Edits to a minibinder against a Frankiaceae recombinase domain protein

The target was a resolvase/invertase-type recombinase catalytic domain-containing protein from Frankiaceae.

Target sequence: MPVRAALFTRQASGSAAEVPGQHAAFRAACEVRGWSAGGSVGQIGGGFRAWQAVLRLVQRGRYDVVVVDTWDRLSATEAGKIHALRMARRAGVRLLISEEGIDSGDPIGLALVDSLISAGAAVASR

Starting binder sequence: MSALEERLERRREFLELVRAVAEFFEENPDASLDDPPDSYVYVYIPAAPGAPPGEDGLIPIFPRR

All structures were computer-generated, and the effects on binding were predicted from those models rather than measured.

The first candidate combined the binder edits Ser32His, Tyr40Val and Pro63Glu, and predicted binding was reduced. His32 reached target Met87 but gave up the serine's hydrogen bonds to target Phe48 and Gln52. Val40 kept its backbone pairing with target Ile44 but lost the tyrosine's packing there. These losses apparently outweighed a new salt bridge from Glu63 to target Arg49, and the starting design remained the running best.

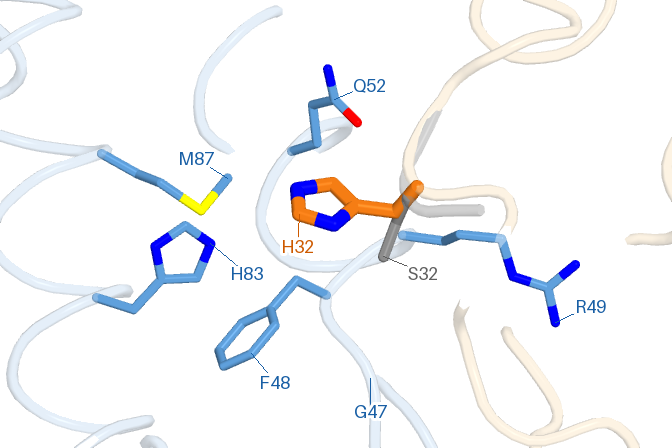
Ser32His near target Phe48, Arg49, Gln52 and Met87, with the old side chain gray, the new one orange and target residues blue. Here and below, any dashes link polar atoms that lie close in one sampled model; the text counts only contacts that most of the models share.

Glu27Gln, Ser39Asn and Tyr44Phe together gave a large predicted loss. Glu27 had formed a salt bridge with target Arg60, Ser39 had hydrogen-bonded to the backbone of target Gly46, and Tyr44 had rested against target Val19, Pro20 and His23. Neutral glutamine cannot keep a salt bridge, but the candidate could not be placed reliably on the target, leaving the cause unresolved.

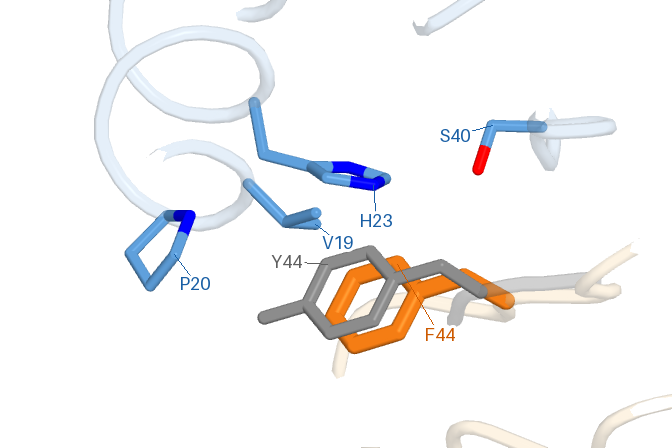
Tyr44Phe beside target Val19, Pro20, His23 and Ser40.

With Asp35Trp, Val41Ser and Val43Ser, the modelled interface deteriorated sharply, and no dependable complex emerged. Asp35 had hydrogen-bonded to target Gln43 and the backbone of Phe48 and Arg49, a role suited to a compact carboxylate and probably not to a bulky indole. Serine also offered less nonpolar surface where binder Val41 had met target Arg49 and Ala50.

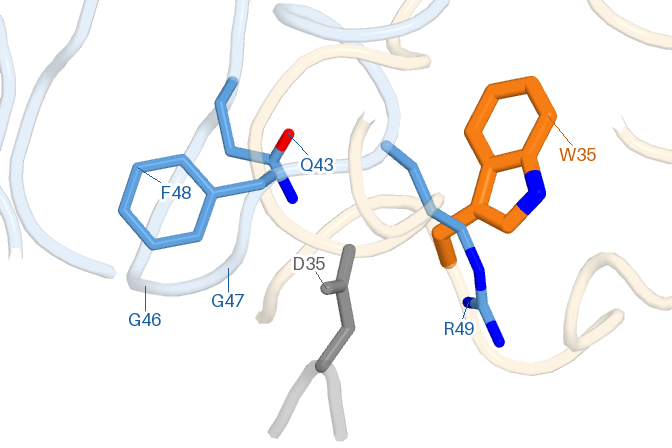
Asp35Trp laid onto the earlier design's pose, near target Gln43, Phe48 and Arg49.

Asp35Ile, Tyr42Asn and Leu58Met were predicted to be very harmful, leaving the binding mode uncertain. Isoleucine cannot make the aspartate's side-chain hydrogen bonds. Tyr42 had hydrogen-bonded to target Thr9 and covered target Val19 and Gly42 through Ile44, a surface probably too broad for asparagine. Leu58 had only grazed the target.

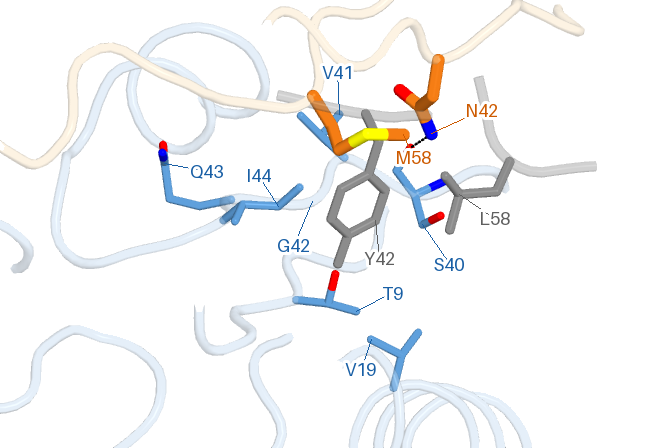
Tyr42Asn and Leu58Met with target Thr9, Val19, Gly42 and Ile44.

A candidate carrying Glu16Arg, Asp38Ser and Tyr42Ile was expected to reduce affinity greatly. Its new contacts could not be established. Arginine reversed the charge that had paired Glu16 with target Arg62, serine shortened a hydrogen-bond partner of target Ser13, and isoleucine lacked the ring and hydroxyl of Tyr42. Any of these could have contributed.

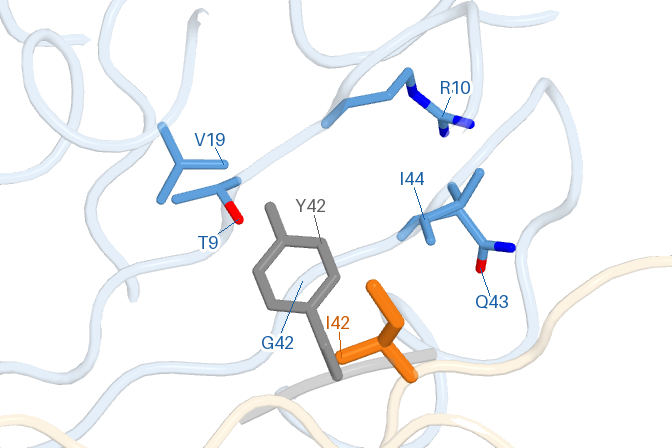
Tyr42Ile among target Thr9, Val19, Gly42 and Ile44.

Predicted binding fell steeply with Glu13Lys, Leu17Val and Leu58Ala, and no trustworthy placement was found. Leu17 had lain against target Gly39, Val41 and Tyr63, whereas the other two residues were marginal. Valine's shorter reach, or a positive lysine near target Arg62, may have mattered.

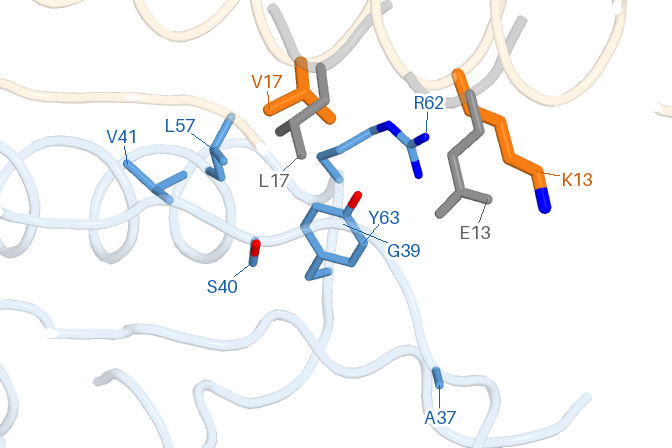
Leu17Val and Glu13Lys near target Gly39, Val41, Arg62 and Tyr63.

Ala20Phe, Ser32Ala and Gly50Ser together gave a predicted gain. Where Ala20 had scarcely reached the target, Phe20 lay against target Arg56, Leu57, Arg60 and Arg62. An aromatic ring suits a leucine flanked by the aliphatic stems of arginines, so this packing plausibly helped, although the edit was not tested alone. Ala32 kept contact with target Arg49 without the serine's hydrogen bonds, and Ser50 made no lasting contact. Nearby, binder Leu17 shifted from target Val41 and Tyr63 to Leu57. All three edits were carried into the new running best.

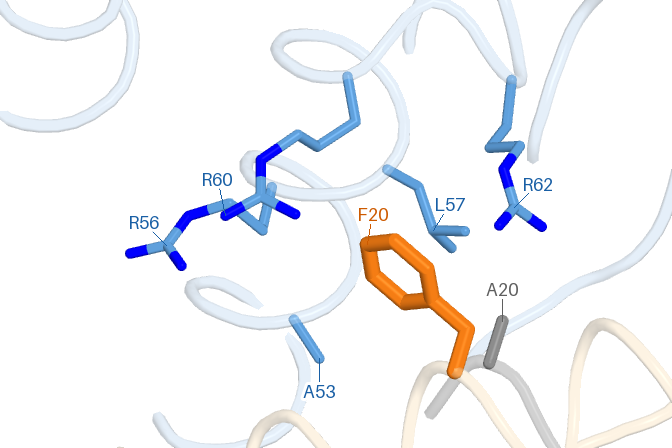
Ala20Phe with target Arg56, Leu57, Arg60 and Arg62.

On that background, Leu17Phe, Asp38Gln and Phe62Leu were predicted to be strongly harmful. The model was too uncertain to show new contacts. Phenylalanine may have crowded the site of Leu17 between target Gly39 and Leu57, and glutamine may have disturbed the hydrogen bonds to target Ser13. Phe62 had bonded to target Arg49 only through its backbone.

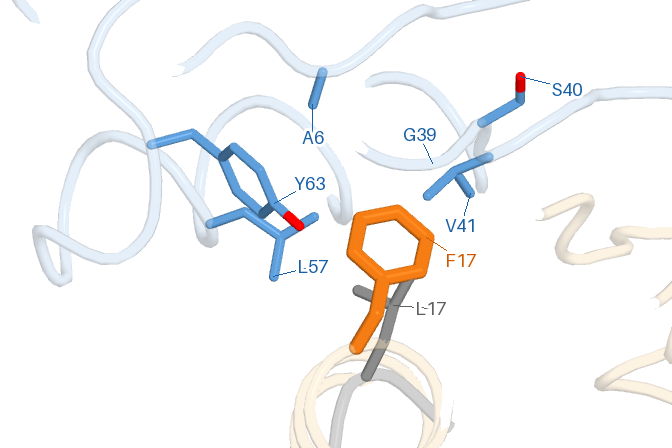
Leu17Phe near target Gly39, Val41, Leu57 and Tyr63.

The modelled interface deteriorated severely with Asp30Gly, Asp34Phe and Asp38Asn, and no clear bound arrangement remained. Of the three aspartates, only Asp38 had made firm contact, with target Ser13. Removing three negative charges may have weakened attraction to this arginine-rich site or altered the binder's loop.

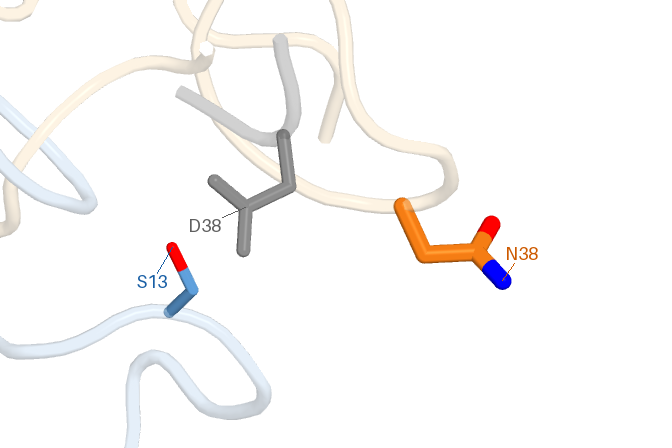
Asp38Asn laid onto the earlier design's pose, beside target Ser13.

Pro36Leu, Asp38Thr and Tyr40Phe produced a large predicted loss and an unreliable complex. Pro36 had sat against target Gly46, and Asp38 had bonded to target Ser13. Phenylalanine could in principle preserve the contacts of Tyr40 with target Ile44, so a changed loop shape was a plausible but unproven explanation.

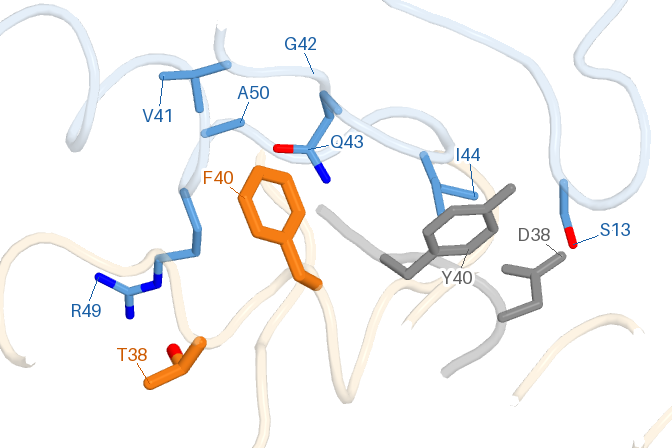
Tyr40Phe and Asp38Thr with target Ser13, Gln43 and Ile44.

For Phe24Gln, Pro36Lys and Tyr42Glu, predicted binding was greatly reduced, with no settled position on the target. Polar side chains replaced two rings: Phe24, which had covered target Gln52, Ala53 and Arg56, and Tyr42, which had covered target Val19 and Ile44. Lost packing probably contributed, as might a lysine in place of the rigid proline.

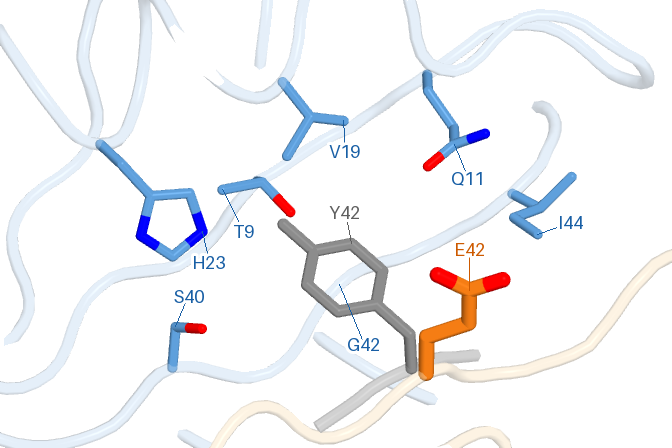
Tyr42Glu among target Thr9, Val19, His23 and Ile44.

Ser39Ala, Val41Phe and Tyr42Gly were expected to reduce affinity sharply, and their contacts could not be modelled with confidence. Glycine removed the side chain that had hydrogen-bonded to target Thr9 and His23, and may have loosened the strand paired with target Gly42. Phenylalanine was perhaps too large for the valine's place against target Arg49 and Ala50.

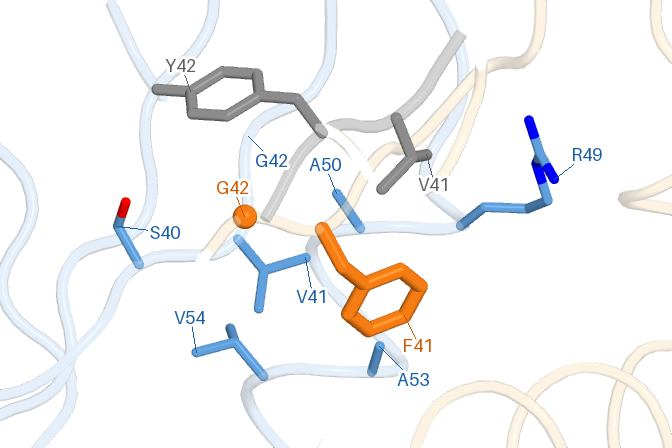
Tyr42Gly and Val41Phe laid onto the earlier design's pose, near target Gly42, Arg49 and Ala50.

Combining Phe20Gln, Tyr40Phe and Phe62Asp brought a large predicted loss, without a credible bound structure. Glutamine removed the ring lying on target Leu57 and its neighbouring arginines. Aspartate, a poor strand former, may have displaced the backbone through which binder position 62 had bonded to target Arg49. The effects could not be separated.

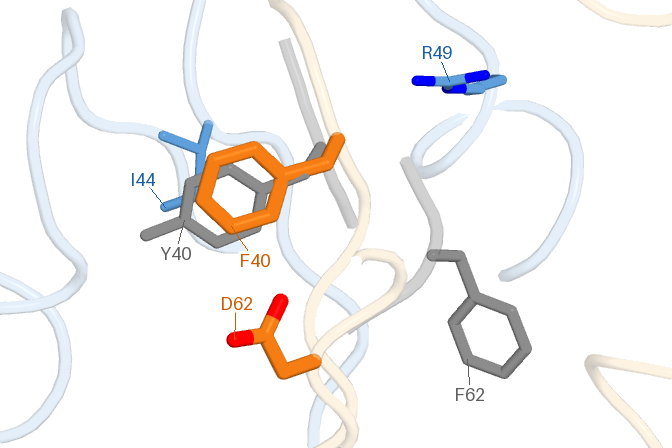
Tyr40Phe and Phe62Asp with target Ile44 and Arg49.

With Ile45Val, Ala47Pro and Pro60Ala, the modelled interface improved. The edited residues' contacts did not explain this: Val45 touched target Gly39 less than isoleucine had, and the other two positions had no persistent contact before or after. Elsewhere, binder Asp35 and Tyr40 gained hydrogen bonds to the backbone of target Arg49 and Gly14, respectively, and binder Tyr44 gained packing against target Val19. Hydrogen bonds from Asp38 to target Ser13 and from Tyr42 to target His23 were lost. The strands may have settled differently, and all three edits entered the running best.

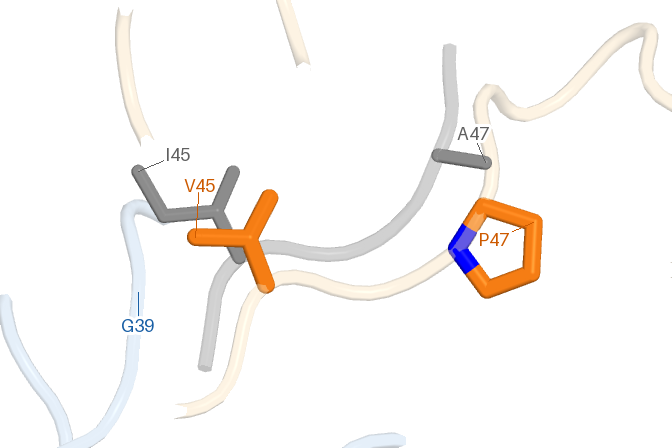
Ile45Val and Ala47Pro with target Gly39.

Phe20Asp, Asp35Glu and Pro36Asp were predicted to be very harmful, and the binder's placement became uncertain. The edits removed the ring against target Leu57 and the proline against target Gly46. Glutamate kept the charge that had paired Asp35 with target Arg49, but its extra length may have misaligned the accompanying hydrogen bonds.

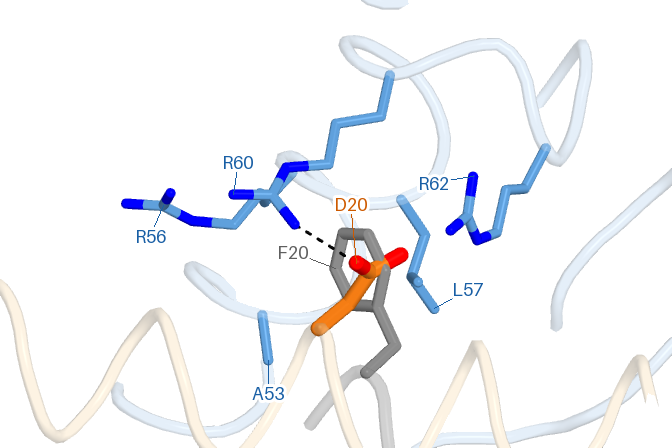
Phe20Asp near target Arg56, Leu57, Arg60 and Arg62.

Leu17Val, Phe20Asp and Pro36Asp left predicted binding essentially unchanged. Asp20 traded aromatic packing for a salt bridge with target Arg62, Asp36 hydrogen-bonded to target Ser13 and Gly46, and Val17 met target Leu57, Arg62 and Tyr63. These contacts apparently offset the losses, and the running best was retained. The preceding candidate shared both new aspartates, which cast suspicion on its Asp35Glu edit, although Leu17Val may have compensated here.

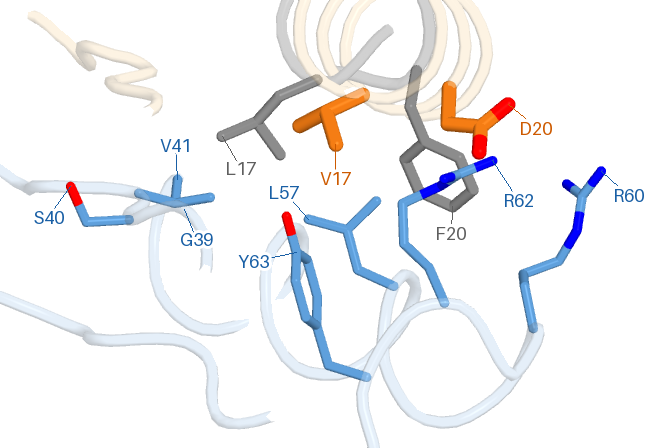
Phe20Asp and Leu17Val with target Leu57, Arg60, Arg62 and Tyr63.

A candidate with Arg10Phe, Val41Leu and Tyr42Asp showed a large predicted loss and could not be positioned reliably. Aspartate put a short, charged group where Tyr42 had covered nonpolar target Val19 and Ile44, probably a poor match. Leucine added bulk beside target Arg49 and Ala50, while Arg10 had made no regular contact.

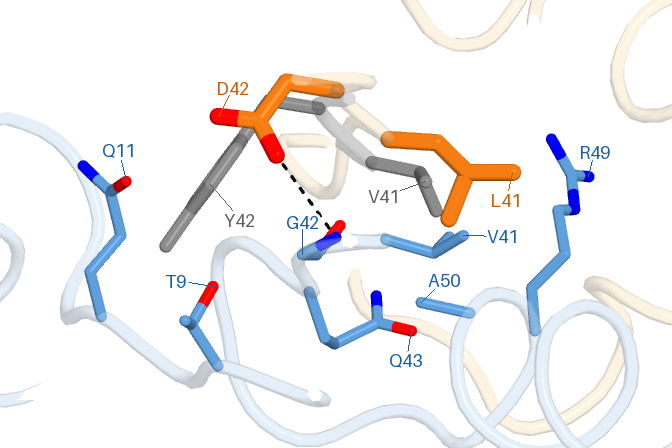
Tyr42Asp and Val41Leu near target Thr9, Gly42, Arg49 and Ala50.

Phe20Val, Ala31Glu and Pro36Asp were expected to reduce affinity. Val20 still touched target Leu57, but had neither the ring's reach to the arginines nor an aspartate's charge to pair with them. Glu31 lost the backbone hydrogen bond to target Gln52, and Asp36 this time merely rested against target Gly46. Binder Asp35 also lost its bond to target Gln43. A new salt bridge from binder Glu13 to target Arg62 seemed insufficient compensation.

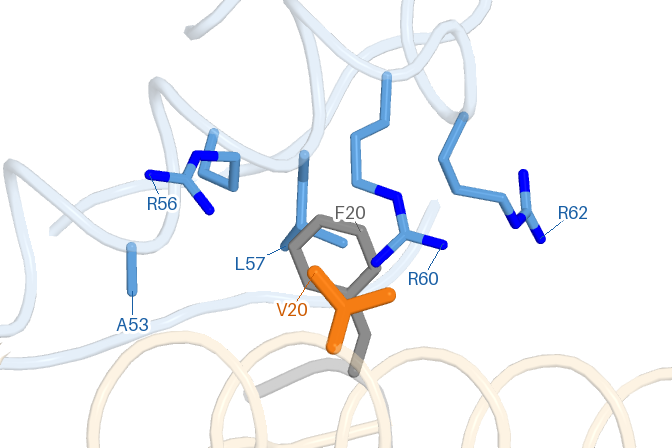
Phe20Val beside target Arg56, Leu57, Arg60 and Arg62.

Predicted binding was reduced by Phe24Val, Phe25Tyr and Val41Ser. Val24 kept contact with target Ala53 and Arg56 but no longer reached Gln52, and Ser41 only brushed target Arg49 and Ala50. Tyr25 preserved the packing against target Arg49 and Ala53, while binder Asp35 lost part of its hold on that arginine. The two smaller side chains were therefore the likelier cause.

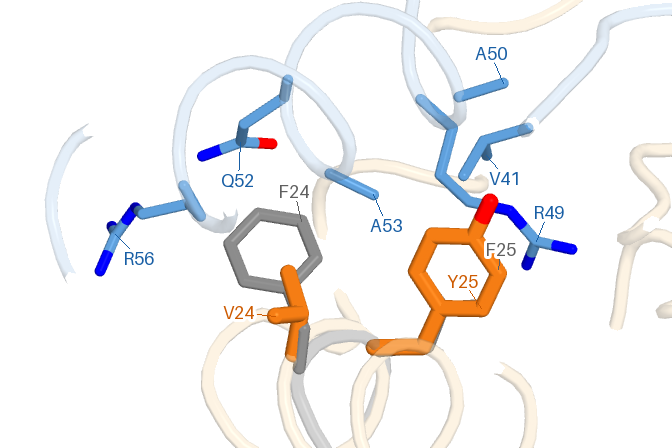
Phe24Val and Phe25Tyr with target Arg49, Gln52, Ala53 and Arg56.

The best design overall carried Ala20Phe, Ser32Ala, Ile45Val, Ala47Pro, Gly50Ser and Pro60Ala. Its predicted binding was greatly improved over the start, and its interface was modelled with confidence.

Final binder sequence: MSALEERLERRREFLELVRFVAEFFEENPDAALDDPPDSYVYVYVPPAPSAPPGEDGLIAIFPRR

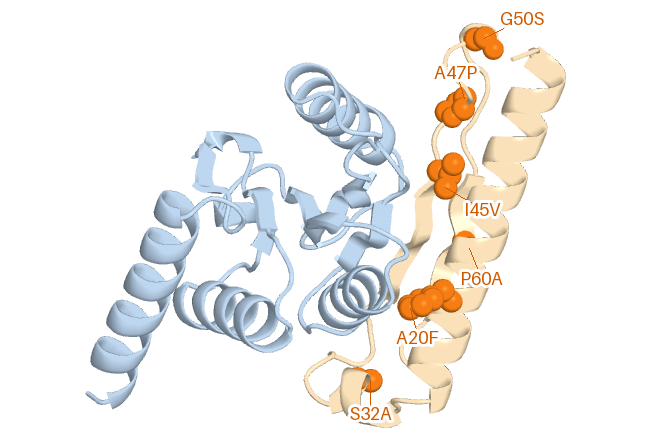
The whole final complex, with the target pale blue, the binder pale orange and side chains that differ from the start as orange spheres.

The predictions favored a binder strand whose Tyr40, Tyr42 and Tyr44 paired with the backbone of target Ile44, Gly42 and Ser40, while laying aromatic rings over target Val19, His23 and Ile44. Around target Arg49, they favored a short carboxylate at binder position 35 and a compact nonpolar valine at position 41. They also favored large aromatic side chains at binder positions 20, 24 and 25 along the target helix from Arg49 to Arg60, supported by an aliphatic residue at position 17. Aspartate at position 20 was predicted to be harmless in one combination, where it paired with target Arg62.

The edits most consistently disfavored were replacements of binder Asp35, Val41 and Tyr42, each of which always accompanied a predicted loss. The same held for binder Asp38, although it was not a main contact in the final model. Because every candidate carried several edits, these preferences remained inferences from combinations.